# Substitutions in a nanobody designed against FliG

The target is the bacterial flagellar motor switch protein FliG, possibly a single domain of it: MFEDIVKLSNIALQRTLKEVDNDVLTMALKGTNEEISNKINANISKRLQELIKENMEYMGPVRVRDVEQAQQKIVNVIRKLEDEGEIEISRGGTDEEFVV

The starting binder is a 122-residue nanobody: QVQLAESGGGLVQAGGSLRLSCAASGRTSGLIFMGWFRQAPGKERDFVAGINIVTRRTYYADSVKGRFTITRDNYKNTLYLQMDSLKPEDTAVYYCKGEKVMLLDDVIIDVWGQGTLVTVSS

Predicted starting complex, target first:
Amino acid sequence: MFEDIVKLSNIALQRTLKEVDNDVLTMALKGTNEEISNKINANISKRLQELIKENMEYMGPVRVRDVEQAQQKIVNVIRKLEDEGEIEISRGGTDEEFVV
Amino acid sequence: QVQLAESGGGLVQAGGSLRLSCAASGRTSGLIFMGWFRQAPGKERDFVAGINIVTRRTYYADSVKGRFTITRDNYKNTLYLQMDSLKPEDTAVYYCKGEKVMLLDDVIIDVWGQGTLVTVSS
């Protein structure tokens, strides 16, 4: 579920992140894989990237439960924005353009 | 955008206590720091106390350590400053400050409240 954020368009991800508090984002990224981290970092400012890194280092080890709760909050924002028509989520990555 | 509203100022005798509140409203995502500053007549605005929103680390000016306590209410998005053992030199207008990091731009934006007056009589 949270892992599916790599499938969001950059615009949809940026719209989602505008609704996410920085403490939630920082916790949700603890221990994530490179694919998720790269997708997020490509969609935020360098200043925010630096702050997240510094804050993660200060926090040290955290409970897996707290990471999962933060991730679920982000998933809930995505669902809310989709339900409101603020973002569109692709059906997987297999849509191809057809030339007429 | 973000609005900050202070309350709790007033007149108190030396040795007394006050509790200041700062309610944050509007689009508060992106806040990374909240704090209190104060300005005595004819002086610059000086740092008093602050908190990192993400890590919850607190910071205090040397002049208030041990007397003032900064806290934040997780559920109300409200910052507090408990001021104990007040001295006449603590008399000032106290301002709430928020610092907001922008998602896409490399800037930090400062947001200030209107201020609340604290007067400590001898």

Residues are numbered sequentially along each chain, without an antibody numbering scheme. The site is largely helical. The binder's CDR1 loop meets target K18, E19, N22 and L51, while CDR2 reaches N22, D23, T26, N55 and Y58. CDR3 lies along Q14, L17, K18, the stretch from I44 to L48, and L51.

Every structure and binding outcome described here is computed rather than measured. Each variant is built on, and compared with, the current lead, which is initially the starting design.

## I32G and V101I

The I32G/V101I variant is predicted to bind less strongly. In CDR1, glycine gives up the packing of I32 against target L51 and only grazes N22. In CDR3, I101 keeps the valine's contacts with target L48 and L51 but loses R47. Either loss could be responsible.

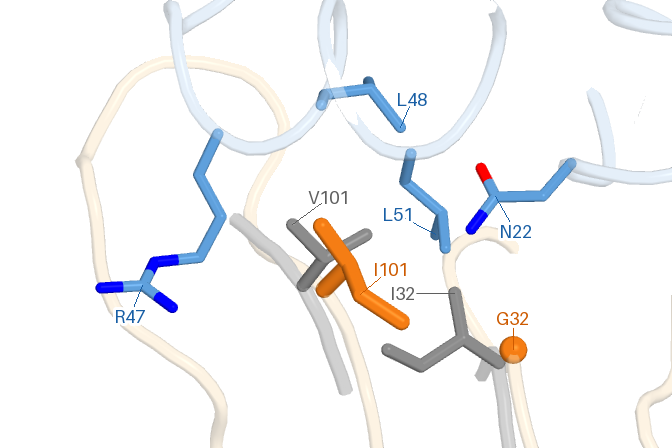
I32G and V101I near target N22, R47, L48 and L51, with old side chains gray, new ones orange and target residues blue. Throughout, dashed lines are the polar contacts of just the one model drawn; some don't hold up in repeat predictions, and the text doesn't count them.

## L104F

Introduced into the current lead, L104F produces no net change in predicted binding. This CDR3 residue still packs against target Q14 and now reaches K18, but the neighbouring binder residue L103 loses Q14 and I44. The gain and losses may cancel, and leucine stays.

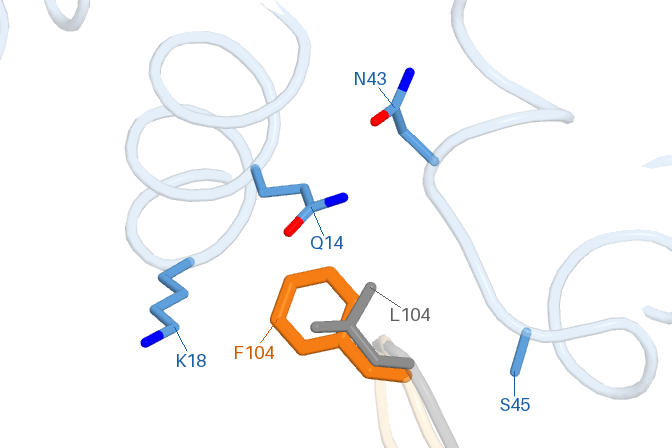
L104F beside target Q14, K18, N43 and S45.

## V54D and L104N

With V54D and L104N, the nanobody is expected to be a far poorer binder, and no reliable complex emerges. In the lead, V54 of CDR2 nestles among target N22, D23, T26 and N55, and L104 rests on Q14. Aspartate may be repelled by D23, although the loss of leucine could also contribute.

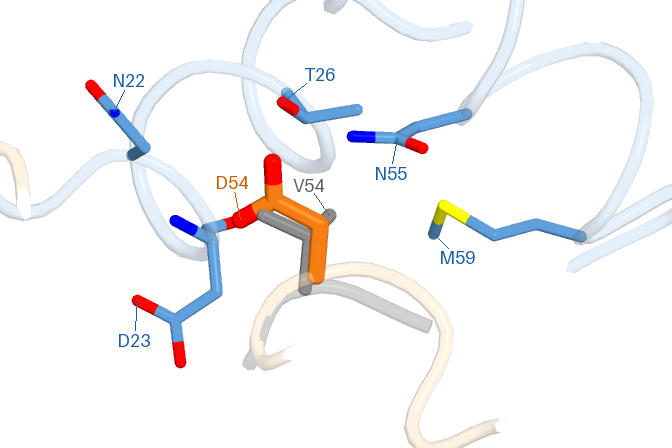
V54D laid onto the earlier design's pose, with target N22, D23, T26, N55 and M59.

## I32Y and M102A

The I32Y/M102A pair is predicted to be affinity-neutral. Tyrosine packs on target L51 as isoleucine did. In CDR3, position 102 hydrogen-bonds to target S45 through its backbone, which alanine supplies just as methionine does. Neither substitution is retained.

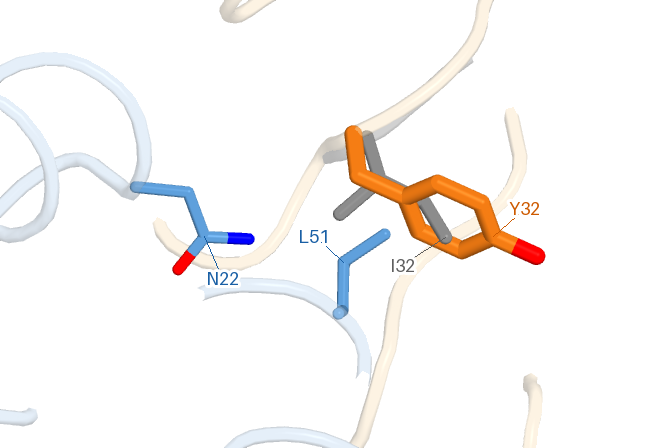
I32Y with target N22 and L51.

## V54Q

Modelled with the target, V54Q appears to be a much weaker binder, with no dependable placement. This single substitution shows that position 54 is sensitive even without added charge. The niche between target N22, D23, T26 and N55 seems to suit compact, nonpolar valine better than a longer polar side chain.

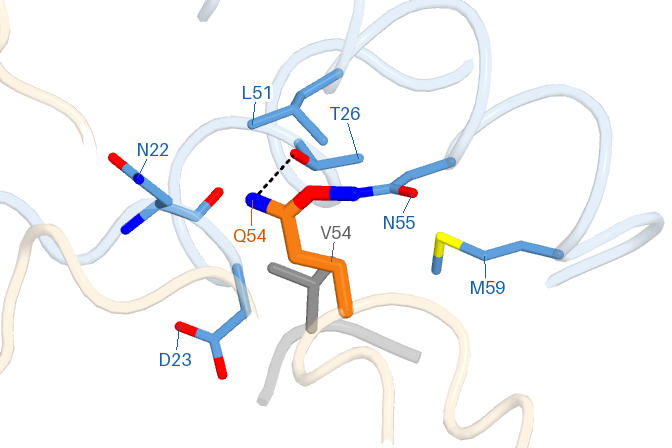
V54Q among target N22, D23, T26, L51, N55 and M59.

## V107S

The V107S variant is predicted to bind more strongly and becomes the current lead. Neither residue at this CDR3 position makes a steady target contact, although binder S29 gains a backbone-to-backbone hydrogen bond with target N22. The benefit is presumably indirect, and the contacts do not reveal how it arises.

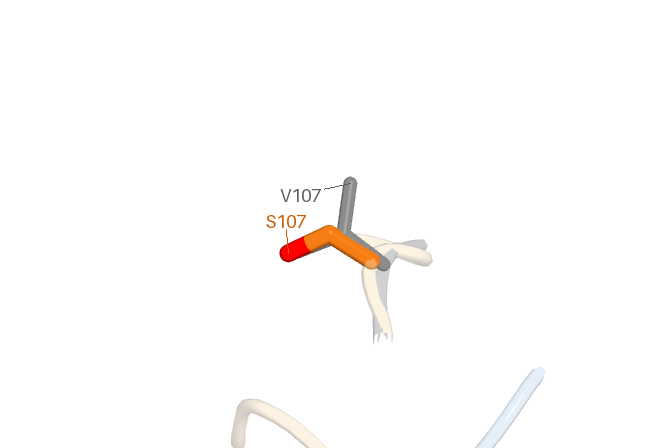
V107S, with no target residue close enough to be drawn.

## G30H and L31I

Together, G30H and L31I in CDR1 produce a predicted loss in binding. Glycine's backbone bonded to target N22, whereas histidine packs against N22 and bonds to both it and the K18 backbone. Meanwhile binder S29 loses its own bond to K18, and position 31 loses its faint contact with N22. Histidine's new contacts may come at its neighbours' expense.

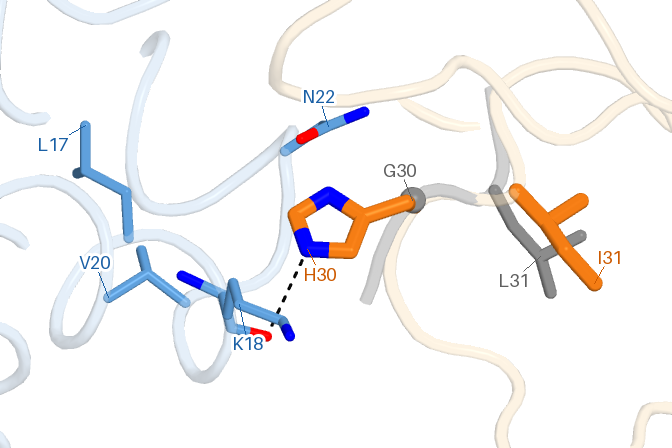
G30H and L31I near target L17, K18, V20 and N22.

## S29Q and I53V

S29Q with I53V is expected to make a better binder, and both are carried forward. In CDR1, glutamine trades serine's hydrogen bonds to target K18 and N22 for packing on E19 and V20. Binder R27 also regains the salt bridge to E19 seen in the starting design. Position 53 in CDR2 merely brushes target D23 with either residue, so the visible changes lie in CDR1, though the two effects cannot be separated.

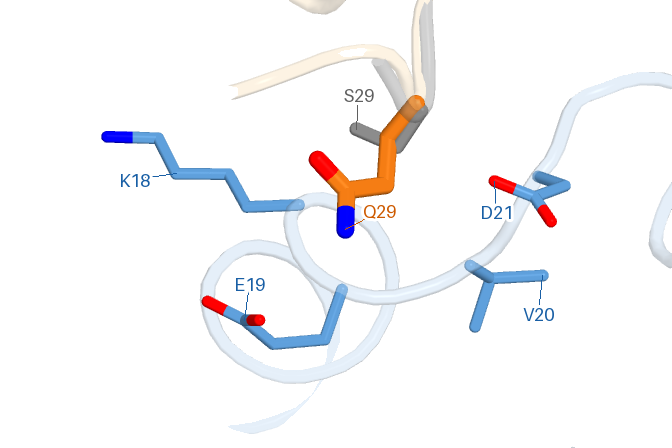
S29Q beside target K18, E19, V20 and D21.

## V101P and D106H

The CDR3 pair V101P/D106H is predicted to reduce affinity sharply, leaving no credible pose. In the lead, V101 packs on target R47, L48 and L51, while D106 lies against R47 and bonds to the backbone of K46 and R47. Proline may distort the loop, and histidine removes a negative charge well suited to this basic patch.

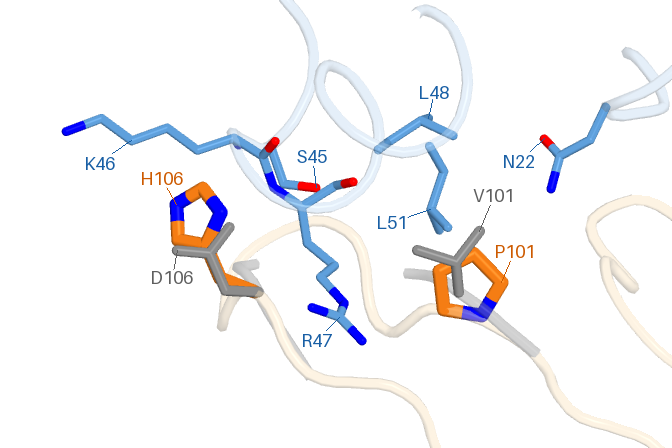
V101P and D106H laid onto the earlier design's pose, with target N22, S45, K46, R47, L48 and L51.

## L103E and L104Y

The modelled L103E/L104Y variant seems a far weaker binder and cannot be placed with confidence. In the lead, L103 packs on target L17, K18 and I44 and forms a backbone-to-backbone bond with S45, while L104 contacts Q14. Putting a charge into the largely hydrophobic seat of L103 is plausibly costly, but the tyrosine may share responsibility.

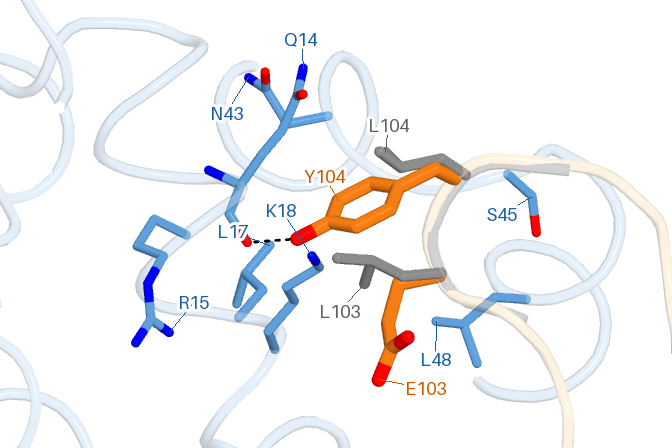
L103E and L104Y with target Q14, R15, L17, K18, N43, S45 and L48.

## D105N and I108T

The D105N/I108T variant is predicted to bind about as strongly as the current lead, which stands. Both CDR3 positions keep their partners. Asparagine preserves the backbone bond to target S45, and threonine replaces isoleucine's packing on R47 with a hydrogen bond. Arginine, with its aliphatic stem and polar tip, can accommodate either interaction.

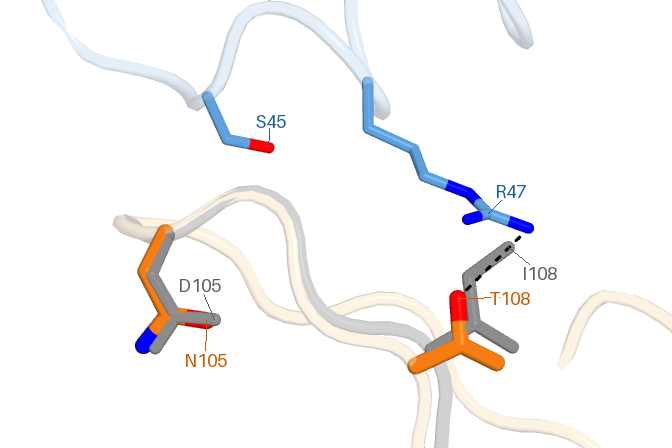
D105N and I108T beside target S45 and R47.

## Q29H and L103Y

Introducing Q29H and L103Y produces a large loss in predicted binding. Histidine keeps target E19 but exchanges V20 for D21, to which it hydrogen-bonds. Tyrosine keeps L17 and the S45 backbone bond, but trades K18 and I44 for L48. The ring may fit the leucine's seat poorly, though the change in CDR1 could matter too.

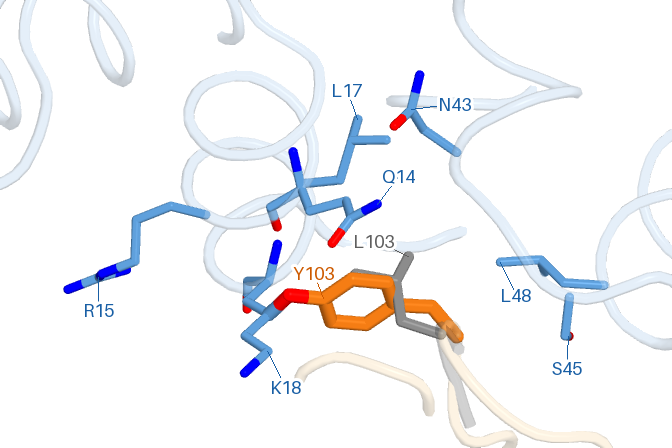
L103Y among target Q14, R15, L17, K18, N43, S45 and L48.

## R57K and L103S

R57K with L103S is expected to give a much poorer binder, for which no convincing complex is found. Lysine keeps the charge of R57 in CDR2 but lacks the flat guanidinium group that may help it pack on target Y58. Serine is probably too small and polar to replace leucine against L17, K18 and I44. Neither effect is isolated.

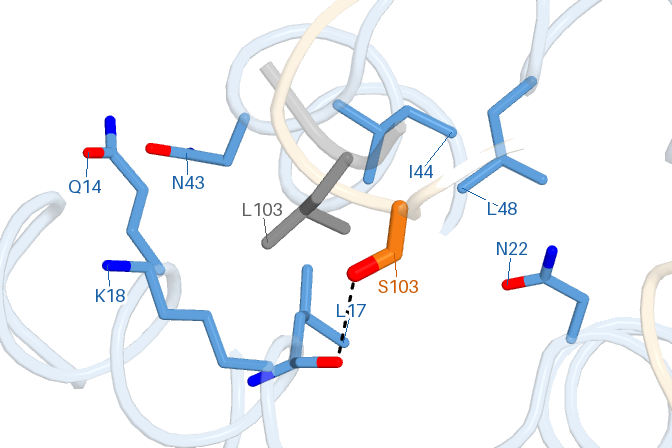
L103S with target Q14, L17, K18, N22, N43, I44 and L48.

## R27Q and G30N

The CDR1 pair R27Q/G30N is computed to be affinity-reducing. Neutral glutamine loses the salt bridge to target E19 and finds no steady partner. Asparagine maintains the backbone bond to N22, and binder Q29 gains packing on D21. The missing charge pair is the most visible explanation, but replacing flexible glycine may also carry a cost.

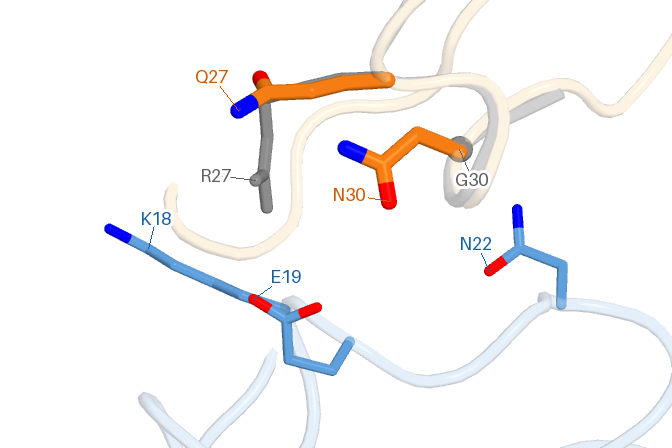
R27Q and G30N near target K18, E19 and N22.

## L104S and I108G

As modelled, L104S/I108G appears to bind far more weakly, with no trustworthy pose. The substitutions remove the bulky side chains that packed on target Q14 and R47, respectively. Losing both supports, with added flexibility from glycine, may leave CDR3 poorly anchored.

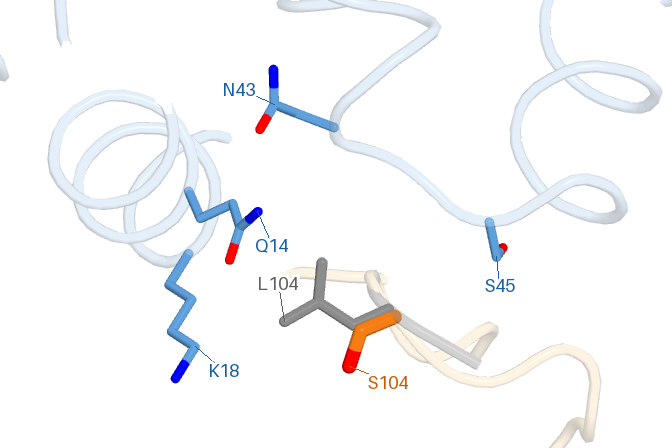
L104S beside target Q14, K18, N43 and S45.

## L104M

The L104M variant is predicted to bind less strongly. Methionine retains leucine's contact with target Q14 and adds N43, so the contacts do not explain the decline. Because phenylalanine was tolerated in an earlier lead, one possibility is that the position prefers a less flexible hydrophobic side chain.

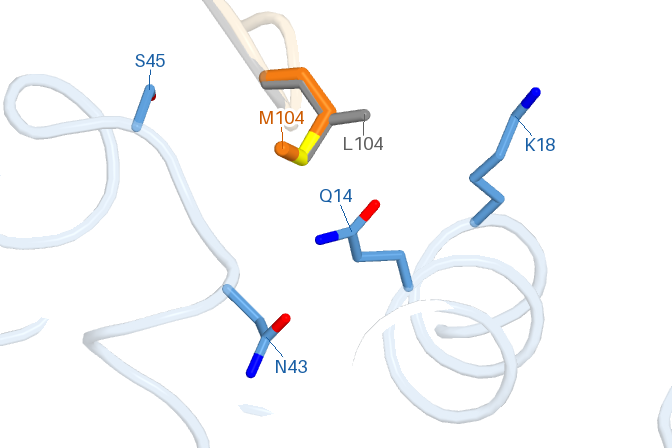
L104M with target Q14, K18, N43 and S45.

## T55F and R57W

Placed in the current lead, T55F and R57W cause a steep fall in predicted binding, and no well-defined complex forms. In the lead's CDR2, T55 packs on target N55 and Y58, and R57 on Y58. Although aromatic rings can stack with tyrosine, two large ones may crowd this helix face.

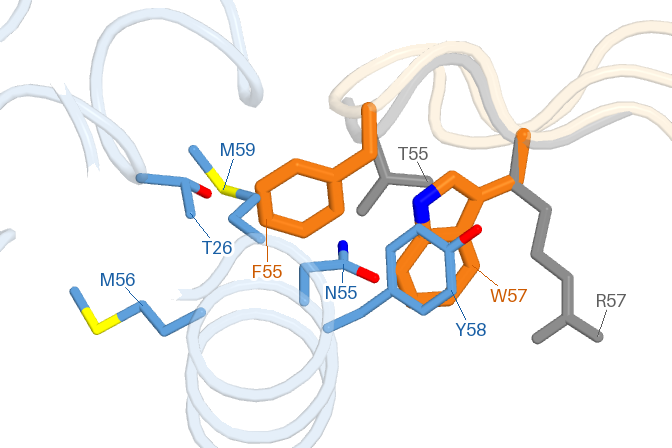
T55F and R57W laid onto the earlier design's pose, with target T26, N55, M56, Y58 and M59.

## I32S and K100I

I32S with K100I is expected to yield a better binder, and both substitutions are kept. Serine abandons isoleucine's packing on target L51 and hydrogen-bonds to N22, an option that glycine, lacking a side chain, could not offer. Binder T28 also gains a bond to target D21. Position 100 in CDR3 has no steady target contact before or after, but an indirect contribution cannot be excluded.

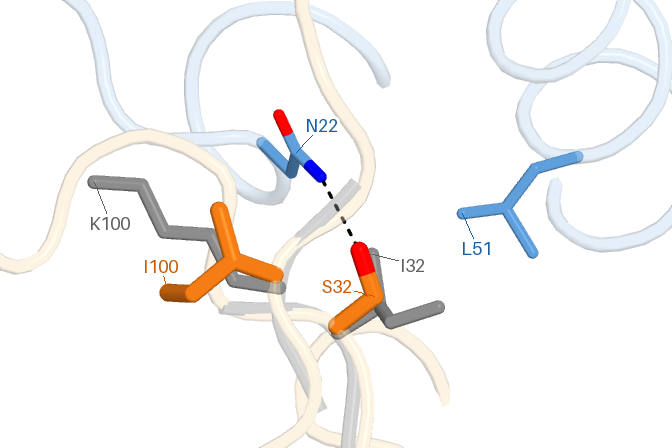
I32S and K100I, with target N22 and L51.

## The resulting design

The best design carries S29Q, I32S, I53V, K100I and V107S. It is predicted to bind far better than the starting nanobody, with a confidently modelled interface.

Its sequence is: QVQLAESGGGLVQAGGSLRLSCAASGRTQGLSFMGWFRQAPGKERDFVAGINVVTRRTYYADSVKGRFTITRDNYKNTLYLQMDSLKPEDTAVYYCKGEIVMLLDDSIIDVWGQGTLVTVSS

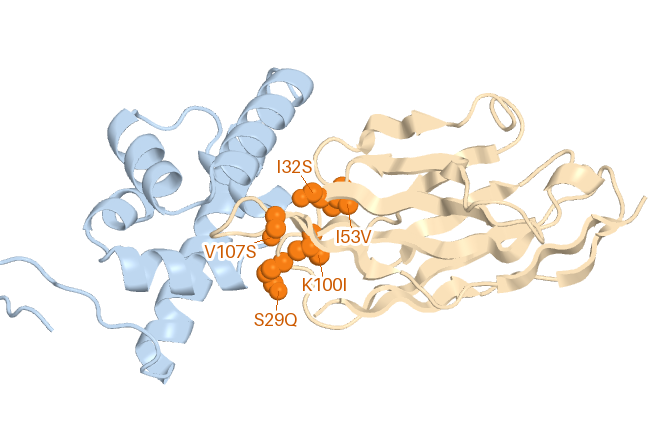
The whole final complex, with the target pale blue, the binder pale orange and side chains that differ from the start as orange spheres.

## What FliG asks of a binder

In CDR3, the predictions favor leucine at 103 against target L17, K18 and I44, valine at 101 against R47, L48 and L51, and aspartate at 106 beside K46 and R47. These preferences rest on paired substitutions, although every variant replacing L103 fares far worse. Position 104 suits leucine or phenylalanine against Q14. Positions 102 and 105 bond to S45 through their backbones and appear more permissive, while 108 can meet R47 with isoleucine or threonine.

In CDR2, the models favor compact valine at 54, with N52, T55 and R57 retained along target N55 and Y58. In CDR1, they favor a polar network across target K18 to N22: arginine at 27 for E19, threonine at 28 for D21, glutamine at 29, glycine at 30 and serine at 32 for N22. Serine at 107 is favored despite making no steady contact.

The predictions argue against long or charged polar residues at 54, methionine at 104, paired aromatics at 55 and 57, and stripping hydrophobic side chains from 103, or from 104 and 108 together. An added contact does not by itself improve predicted binding, particularly when neighbouring residues lose theirs.